# Reading a minibinder's interface, one design at a time

The target is a DUF4154 domain-containing protein from a BD1-7 clade bacterium: MGFSGILRHCLWLIPLLAGYAHANDAPKPDKTEQTKASFLLRVLPYITWQDGTFDSASSPITVCIPDNIAISHLLREKARGKRITDSKRSIVIADVPEYDGKCEITYLTNSESKKLPKKAGLLIGATPAFQSHGTAINFFENDGKVRFDIYPKRLKKQGVSLSSELLKLAQVNDSE

The starting binder is a 66-residue minibinder: MSEIERFLEEVEEVLNGDMDPDEQFDELDDIIDEMEEEAERGDGEESKKLKKLVKKAQILLFQLLQ

Structure prediction before any mutation:
Amino acid sequence: MGFSGILRHCLWLIPLLAGYAHANDAPKPDKTEQTKASFLLRVLPYITWQDGTFDSASSPITVCIPDNIAISHLLREKARGKRITDSKRSIVIADVPEYDGKCEITYLTNSESKKLPKKAGLLIGATPAFQSHGTAINFFENDGKVRFDIYPKRLKKQGVSLSSELLKLAQVNDSE
Amino acid sequence: MSEIERFLEEVEEVLNGDMDPDEQFDELDDIIDEMEEEAERGDGEESKKLKKLVKKAQILLFQLLQ
Repeated sequence: MGFSGILRHCLWLIPLLAGYAHANDAPKPDKTEQTKASFLLRVLPYITWQDGTFDSASSPITVCIPDNIAISHLLREKARGKRITDSKRSIVIADVPEYDGKCEITYLTNSESKKLPKKAGLLIGATPAFQSHGTAINFFENDGKVRFDIYPKRLKKQGVSLSSELLKLAQVNDSE
Repeated sequence: MSEIERFLEEVEEVLNGDMDPDEQFDELDDIIDEMEEEAERGDGEESKKLKKLVKKAQILLFQLLQ
């Protein structure tokens, strides 16, 4: 009878011991999350923003990440030193709710997140579950591949359009 | 020989290799980063050609998701 109790206590301790180095680091994004982050940054040059979106030619594209430090860290690392090819704008990754300014993009990754930024801009969802939050672009998985859908009417309401080249590659949802 | 020819060979090797789709994506993504960095080092005809190649390679990258 004592072996069962000892094994339970050891099991609880083993995760703690193995996780001590873990406790000093944010959880690492999985491979699918990394692919989505790379895709997100690669889409930026294909977005056309409506007039008045930026205060100046030097204003950055701010990508807001509600309640997900692991994804914001990943995106900062991938975005480091990059500029949008045509506009030369830098890319700023902002953590919500600590950042309370304007977002050009809000990337929804955390289903436990309670509020969108007040000025959320273009909404992009990491999974189809975020479609009910009004996302205009959503990643999804099909047969082990990361794919994406687009809601053109939502894009327009959110003040952007995408190049025809990118639209041809997406699953397009015309009804919304 | 040329930087453009080198990058084209790297892209072809990724697309024709025995990589998983996730590995193909990662390798092509890295190659595009290198092309962008190289294009930013110059401002002449080679830089303009590299920027065009970057745009084409990004379309291929998006197609790997399909």

The target's site combines a nonpolar patch (F39, V43, Y46, L166, L169) with positive charges (K31, R42, K82, K88). The binder brings acidic side chains from its second helix and nonpolar ones from its third. All structures and binding changes here come from computation, not measurement.

Each design is compared with the parent sequence, meaning the best so far. Substitutions always refer to the binder.

## 1. F62Y

How does F62Y alter the predicted interaction? It diminishes it greatly. In the parent, F62 on helix 3 nestles among target F39, R42, V43, Y46, L166 and L169. With tyrosine, no reliable complex emerges. The added hydroxyl probably finds too little room, or no partner, in this largely nonpolar pocket.

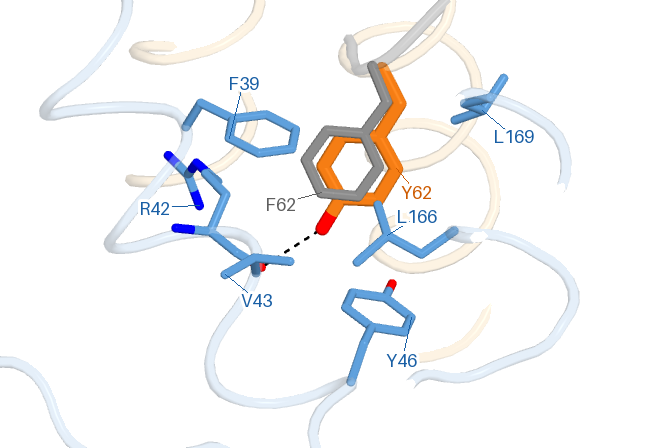
F62Y beside target F39, R42, V43, Y46, L166 and L169, with the old side chain gray, the new one orange and target residues blue. Each close-up shows one of several predicted models, with close polar atoms joined by dashes; the text counts only contacts that most of the models share.

## 2. D33K and Q66E

Should D33K with Q66E keep, gain or lose binding? It is predicted to lose a great deal, and its placement becomes uncertain. D33 on helix 2 forms salt bridges with target R42 and K82, while the terminal Q66 holds target L169. Lysine could repel those positive partners, but the two substitutions cannot be judged separately.

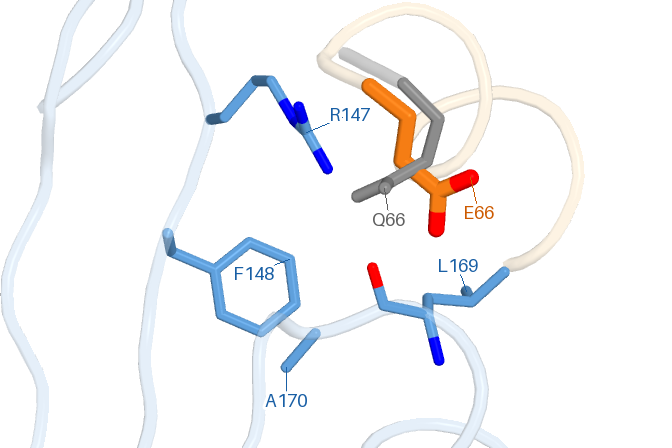
Q66E near target R147, F148, L169 and A170, with the variant laid onto the parent's pose.

## 3. D33G

Is it true that D33G would impair recognition? Yes, the prediction is weaker binding. Glycine gives up both salt bridges and only grazes target R42 and K82. The acid appears useful in itself, although glycine may also loosen the helix.

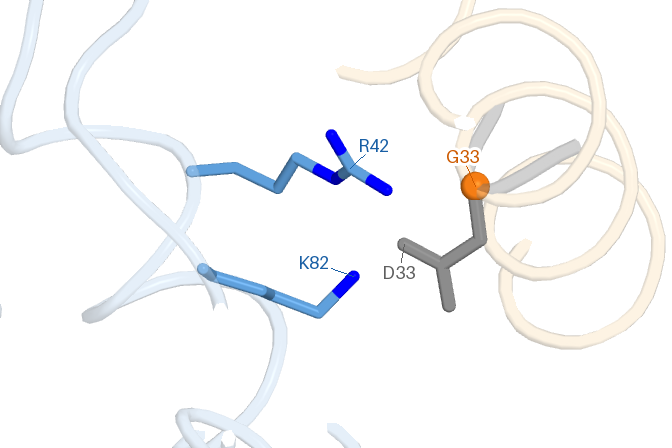
D33G beside target R42 and K82.

## 4. F62L

Better, worse or a tie for F62L? Worse, as modelled. Leucine still reaches target F39, Y46 and L169 but loses R42, V43 and L166, and binder Q58 drops its hydrogen bond to Y46. A smaller nonpolar side chain seems to leave the pocket underfilled.

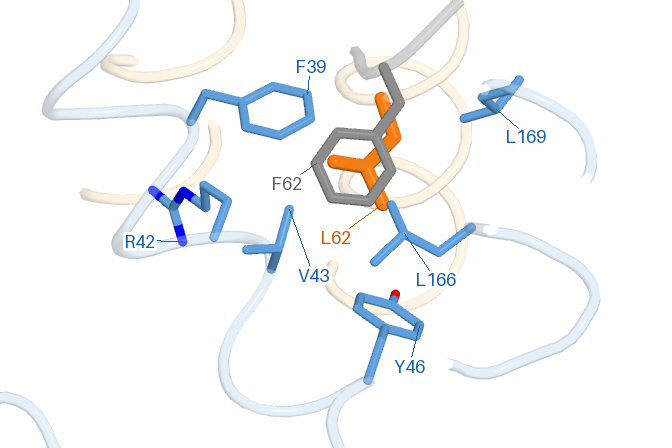
F62L among target F39, R42, V43, Y46, L166 and L169.

## 5. D29Q and E36K

What do D29Q and E36K do to the interaction? They are predicted to diminish it. Both original helix 2 acids pair with target R42, and D29 also hydrogen-bonds to S38. The variant sits differently, with Q29 bonding to target Y46 and K36 pairing with D86. These new contacts apparently fail to replace the old ones.

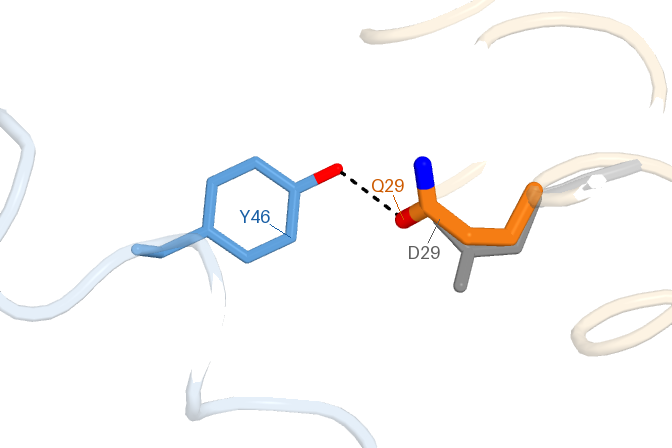
D29Q and target Y46, with the old binder laid onto the new pose.

## 6. D29L

Would you expect D29L to keep, gain or lose binding? A heavy loss is expected, with no dependable binding arrangement. Leucine can supply neither aspartate's side-chain hydrogen bond to target S38 nor its salt bridge with R42. As with glutamine, the missing negative charge is a likely cause.

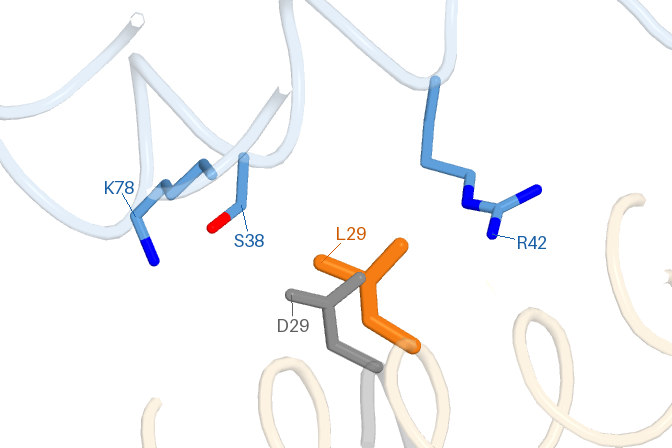
D29L near target S38, R42 and K78.

## 7. K55R

Suppose someone says K55R impairs recognition: is that true? No, predicted recognition stays about steady. On helix 3, arginine keeps the backbone hydrogen bond to target Y46, leans against that ring, and switches salt-bridge partner from D86 to E165. Binder L61 loses touch with target R42, so gains and losses may cancel.

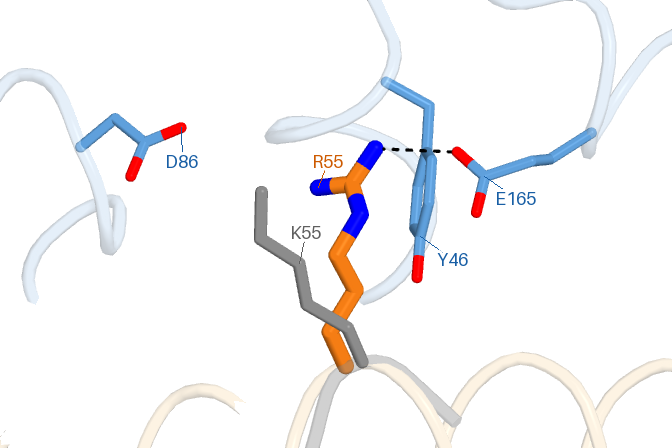
K55R with target Y46, D86 and E165.

## 8. I32V

Would you tag I32V better, worse or a tie? The computed answer is worse. I32 on helix 2 rests against target R42, and with valine the binder's position is uncertain. Removing one carbon may weaken the support for that arginine, or the binder's own packing.

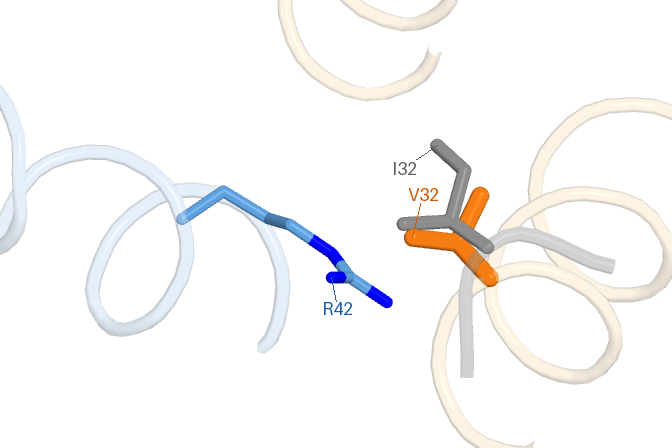
I32V beside target R42.

## 9. D22E and F25I

How do D22E and F25I change the interaction? It is diminished in the prediction. On helix 2, either acid at 22 merely brushes target K31. F25 lies against target T35 and S38, whereas isoleucine makes no lasting contact, though binder I59 gains target L169. The lost ring is a plausible cause, but it is not tested alone.

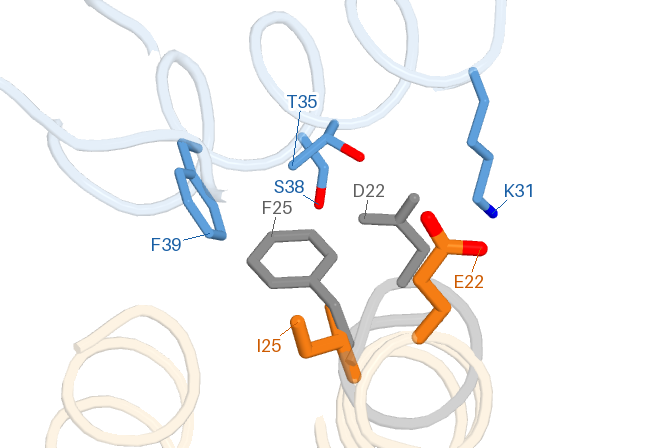
F25I and D22E near target K31, T35, S38 and F39.

## 10. E40D

Is E40D likely to keep, gain or lose binding? It is expected to keep about as much. The shorter acid on helix 2 gives up the salt bridge with target K88, suggesting that this pairing contributes little. The parent stays unchanged.

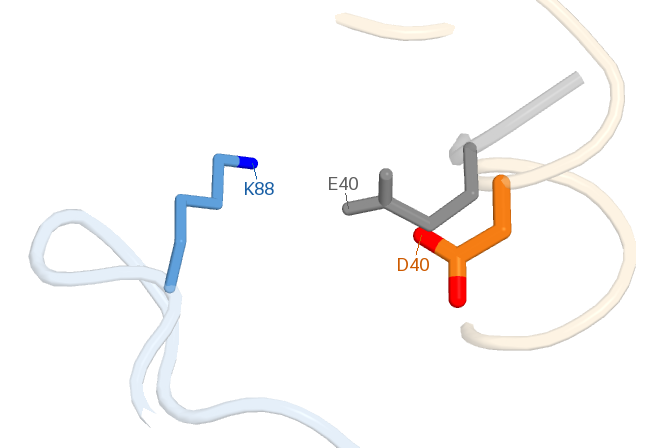
E40D and target K88.

## 11. D22L

True or false: would D22L impair recognition? False, recognition is predicted to improve. Where aspartate hardly meets target K31, leucine settles against K31 and T35, and binder F25 gains target F39. On helix 3, K55, Q58 and I59 lose contacts with target D86, R42 and Y46 respectively.

Why a nonpolar residue beside lysine? Lysine's charge sits on a hydrocarbon stalk, which leucine can probably cover along with threonine's methyl group. D22L enters the parent sequence.

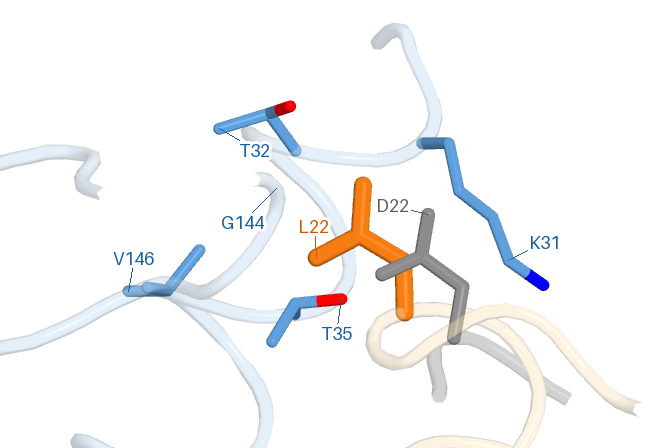
D22L near target K31, T32, T35, G144 and V146.

## 12. I59F

Better, worse or a tie for I59F? Roughly a tie, by prediction. In the current parent, this helix 3 isoleucine has no consistent contact with the target, and the larger ring finds none either.

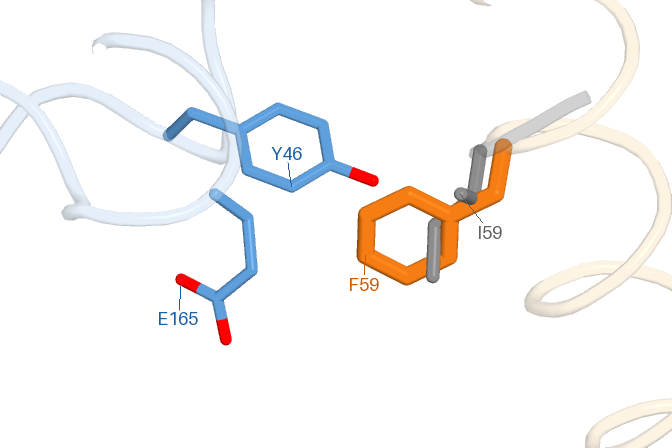
I59F near target Y46 and E165.

## 13. F62Q

How does F62Q alter the interaction? It is predicted to diminish it sharply, leaving no trustworthy pose. A polar amide replaces the ring that sits against target F39, R42, Y46, L166 and L169. Together with tyrosine and leucine, this suggests that the pocket selects for both shape and nonpolar character.

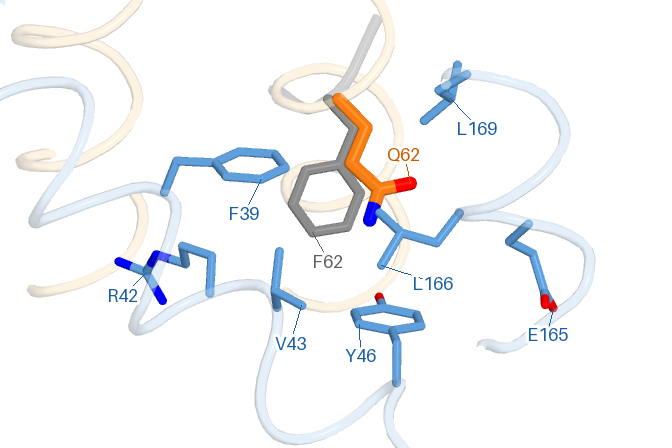
F62Q, laid onto the parent's pose, among target F39, R42, V43, Y46, E165, L166 and L169.

## 14. Q58F

Do you expect Q58F to keep, gain or lose binding? Modelled binding is kept at much the same level. This helix 3 position trades a hydrogen bond to target R42 for packing against F39, R42, Y46, L166 and L169. Binder F62 gains target F148 but loses R42 and Y46, and Q66 loses L169. The new ring seems mostly to take over surface already covered.

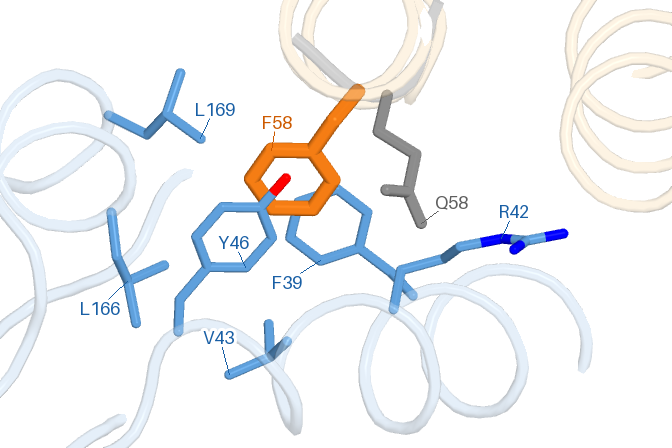
Q58F among target F39, R42, V43, Y46, L166 and L169.

## 15. L22E and Q66N

Is it true that L22E with Q66N would impair recognition? Yes, according to the prediction. Glutamate still touches target K31 but loses T35. N66 adds a hydrogen bond to the backbone of target L169, and helix 3 regains several contacts. The decline fits a preference for leucine at 22, although Q66N may contribute.

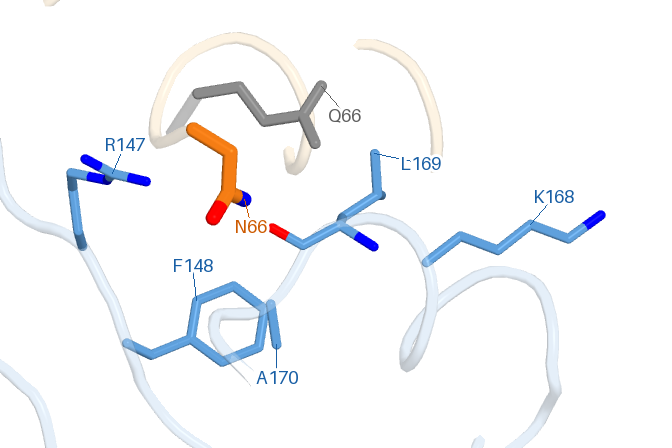
Q66N near target R147, F148, K168, L169 and A170.

## 16. E23D and D30Q

Which tag suits E23D with D30Q: better, worse or tie? Better, as computed. On helix 2, E23 scarcely reaches target K31, while D23 forms a salt bridge with it as binder D26 loses its own. Neither residue at 30 holds a steady contact. Exchanging one bridge for another does not clearly explain the gain, and neither substitution can claim it alone. Both join the parent.

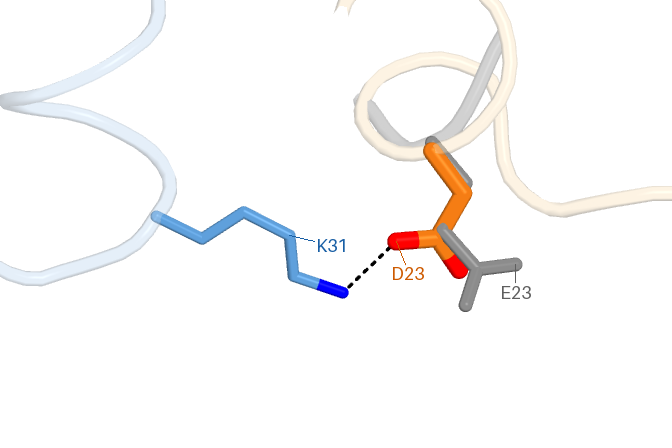
E23D beside target K31.

## 17. K55H

What does K55H do to the interaction? It enhances it in the model. In this parent, K55 has no stable partner on the target. Histidine hydrogen-bonds to target Y46 and E165 and packs against Y46, while binder Q58 bonds to Y46 again and Q63 regains L169.

Arginine reaches the same two residues in an earlier parent without benefit, so histidine's compact ring may simply fit better. K55H is carried forward.

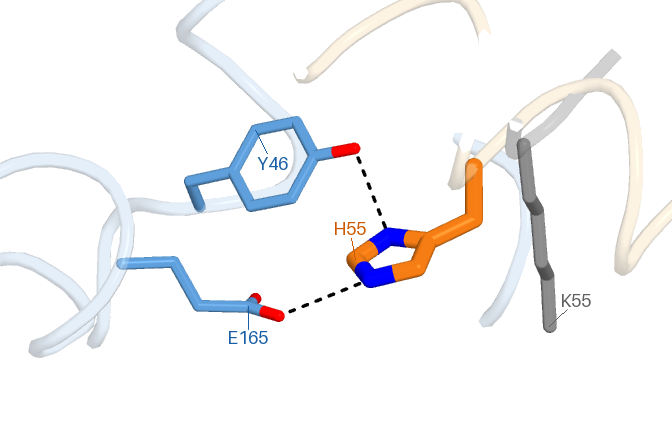
K55H with target Y46 and E165.

## 18. E40R

Should E40R keep, gain or lose binding? It is predicted to keep it about level. The salt bridge with target K88 disappears, as does binder F62's contact with L169, but binder K51 also leaves the like charge of K88. As with E40D, this bridge looks dispensable. The parent is retained.

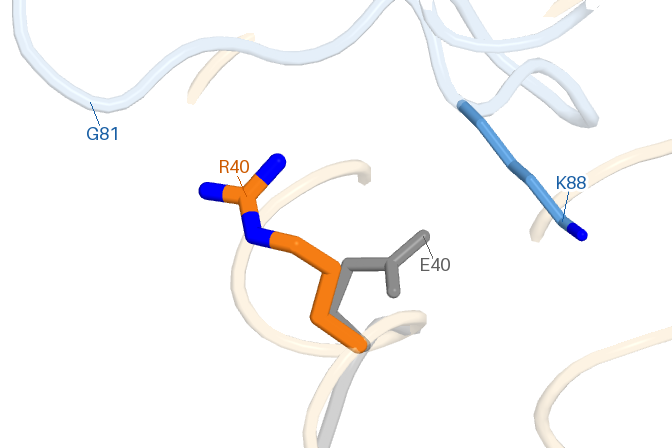
E40R near target G81 and K88.

## What does this target want?

The best design carries D22L, E23D, D30Q and K55H, and is predicted to bind far better than the start, with a confidently modelled interface.

Its sequence is: MSEIERFLEEVEEVLNGDMDPLDQFDELDQIIDEMEEEAERGDGEESKKLKKLVHKAQILLFQLLQ

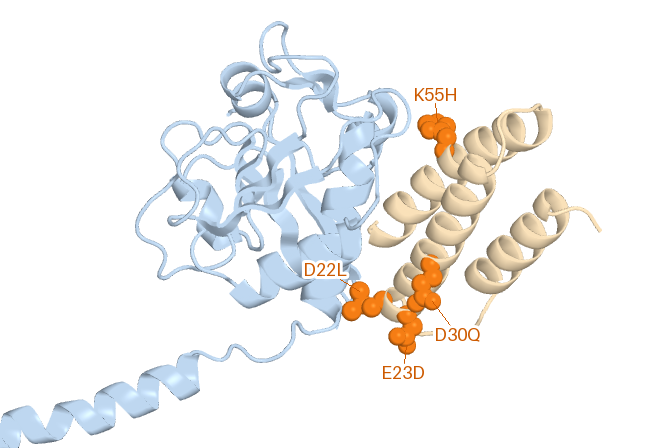
The final complex, with the target pale blue, the binder pale orange and side chains that differ from the start as orange spheres.

The predictions favor two anchors. One is binder F62, filling the pocket around target F39, Y46, L166 and L169. The other is binder D29 and D33, pairing with target R42, with I32 packed alongside. Binder E36 and F25 also seem worth keeping, though each is changed only alongside another substitution.

Around these anchors, the predictions favor leucine at 22 against target K31 and T35, and histidine at 55 between target Y46 and E165. D23, which pairs with target K31, and Q30 are supported only as a pair. Binder positions 40, 58 and 59 tolerate the substitutions tried without a clear gain.

What should you avoid? The predictions argue against shrinking F62 or making it polar, shortening I32, and removing the negative charge at 29 or 33.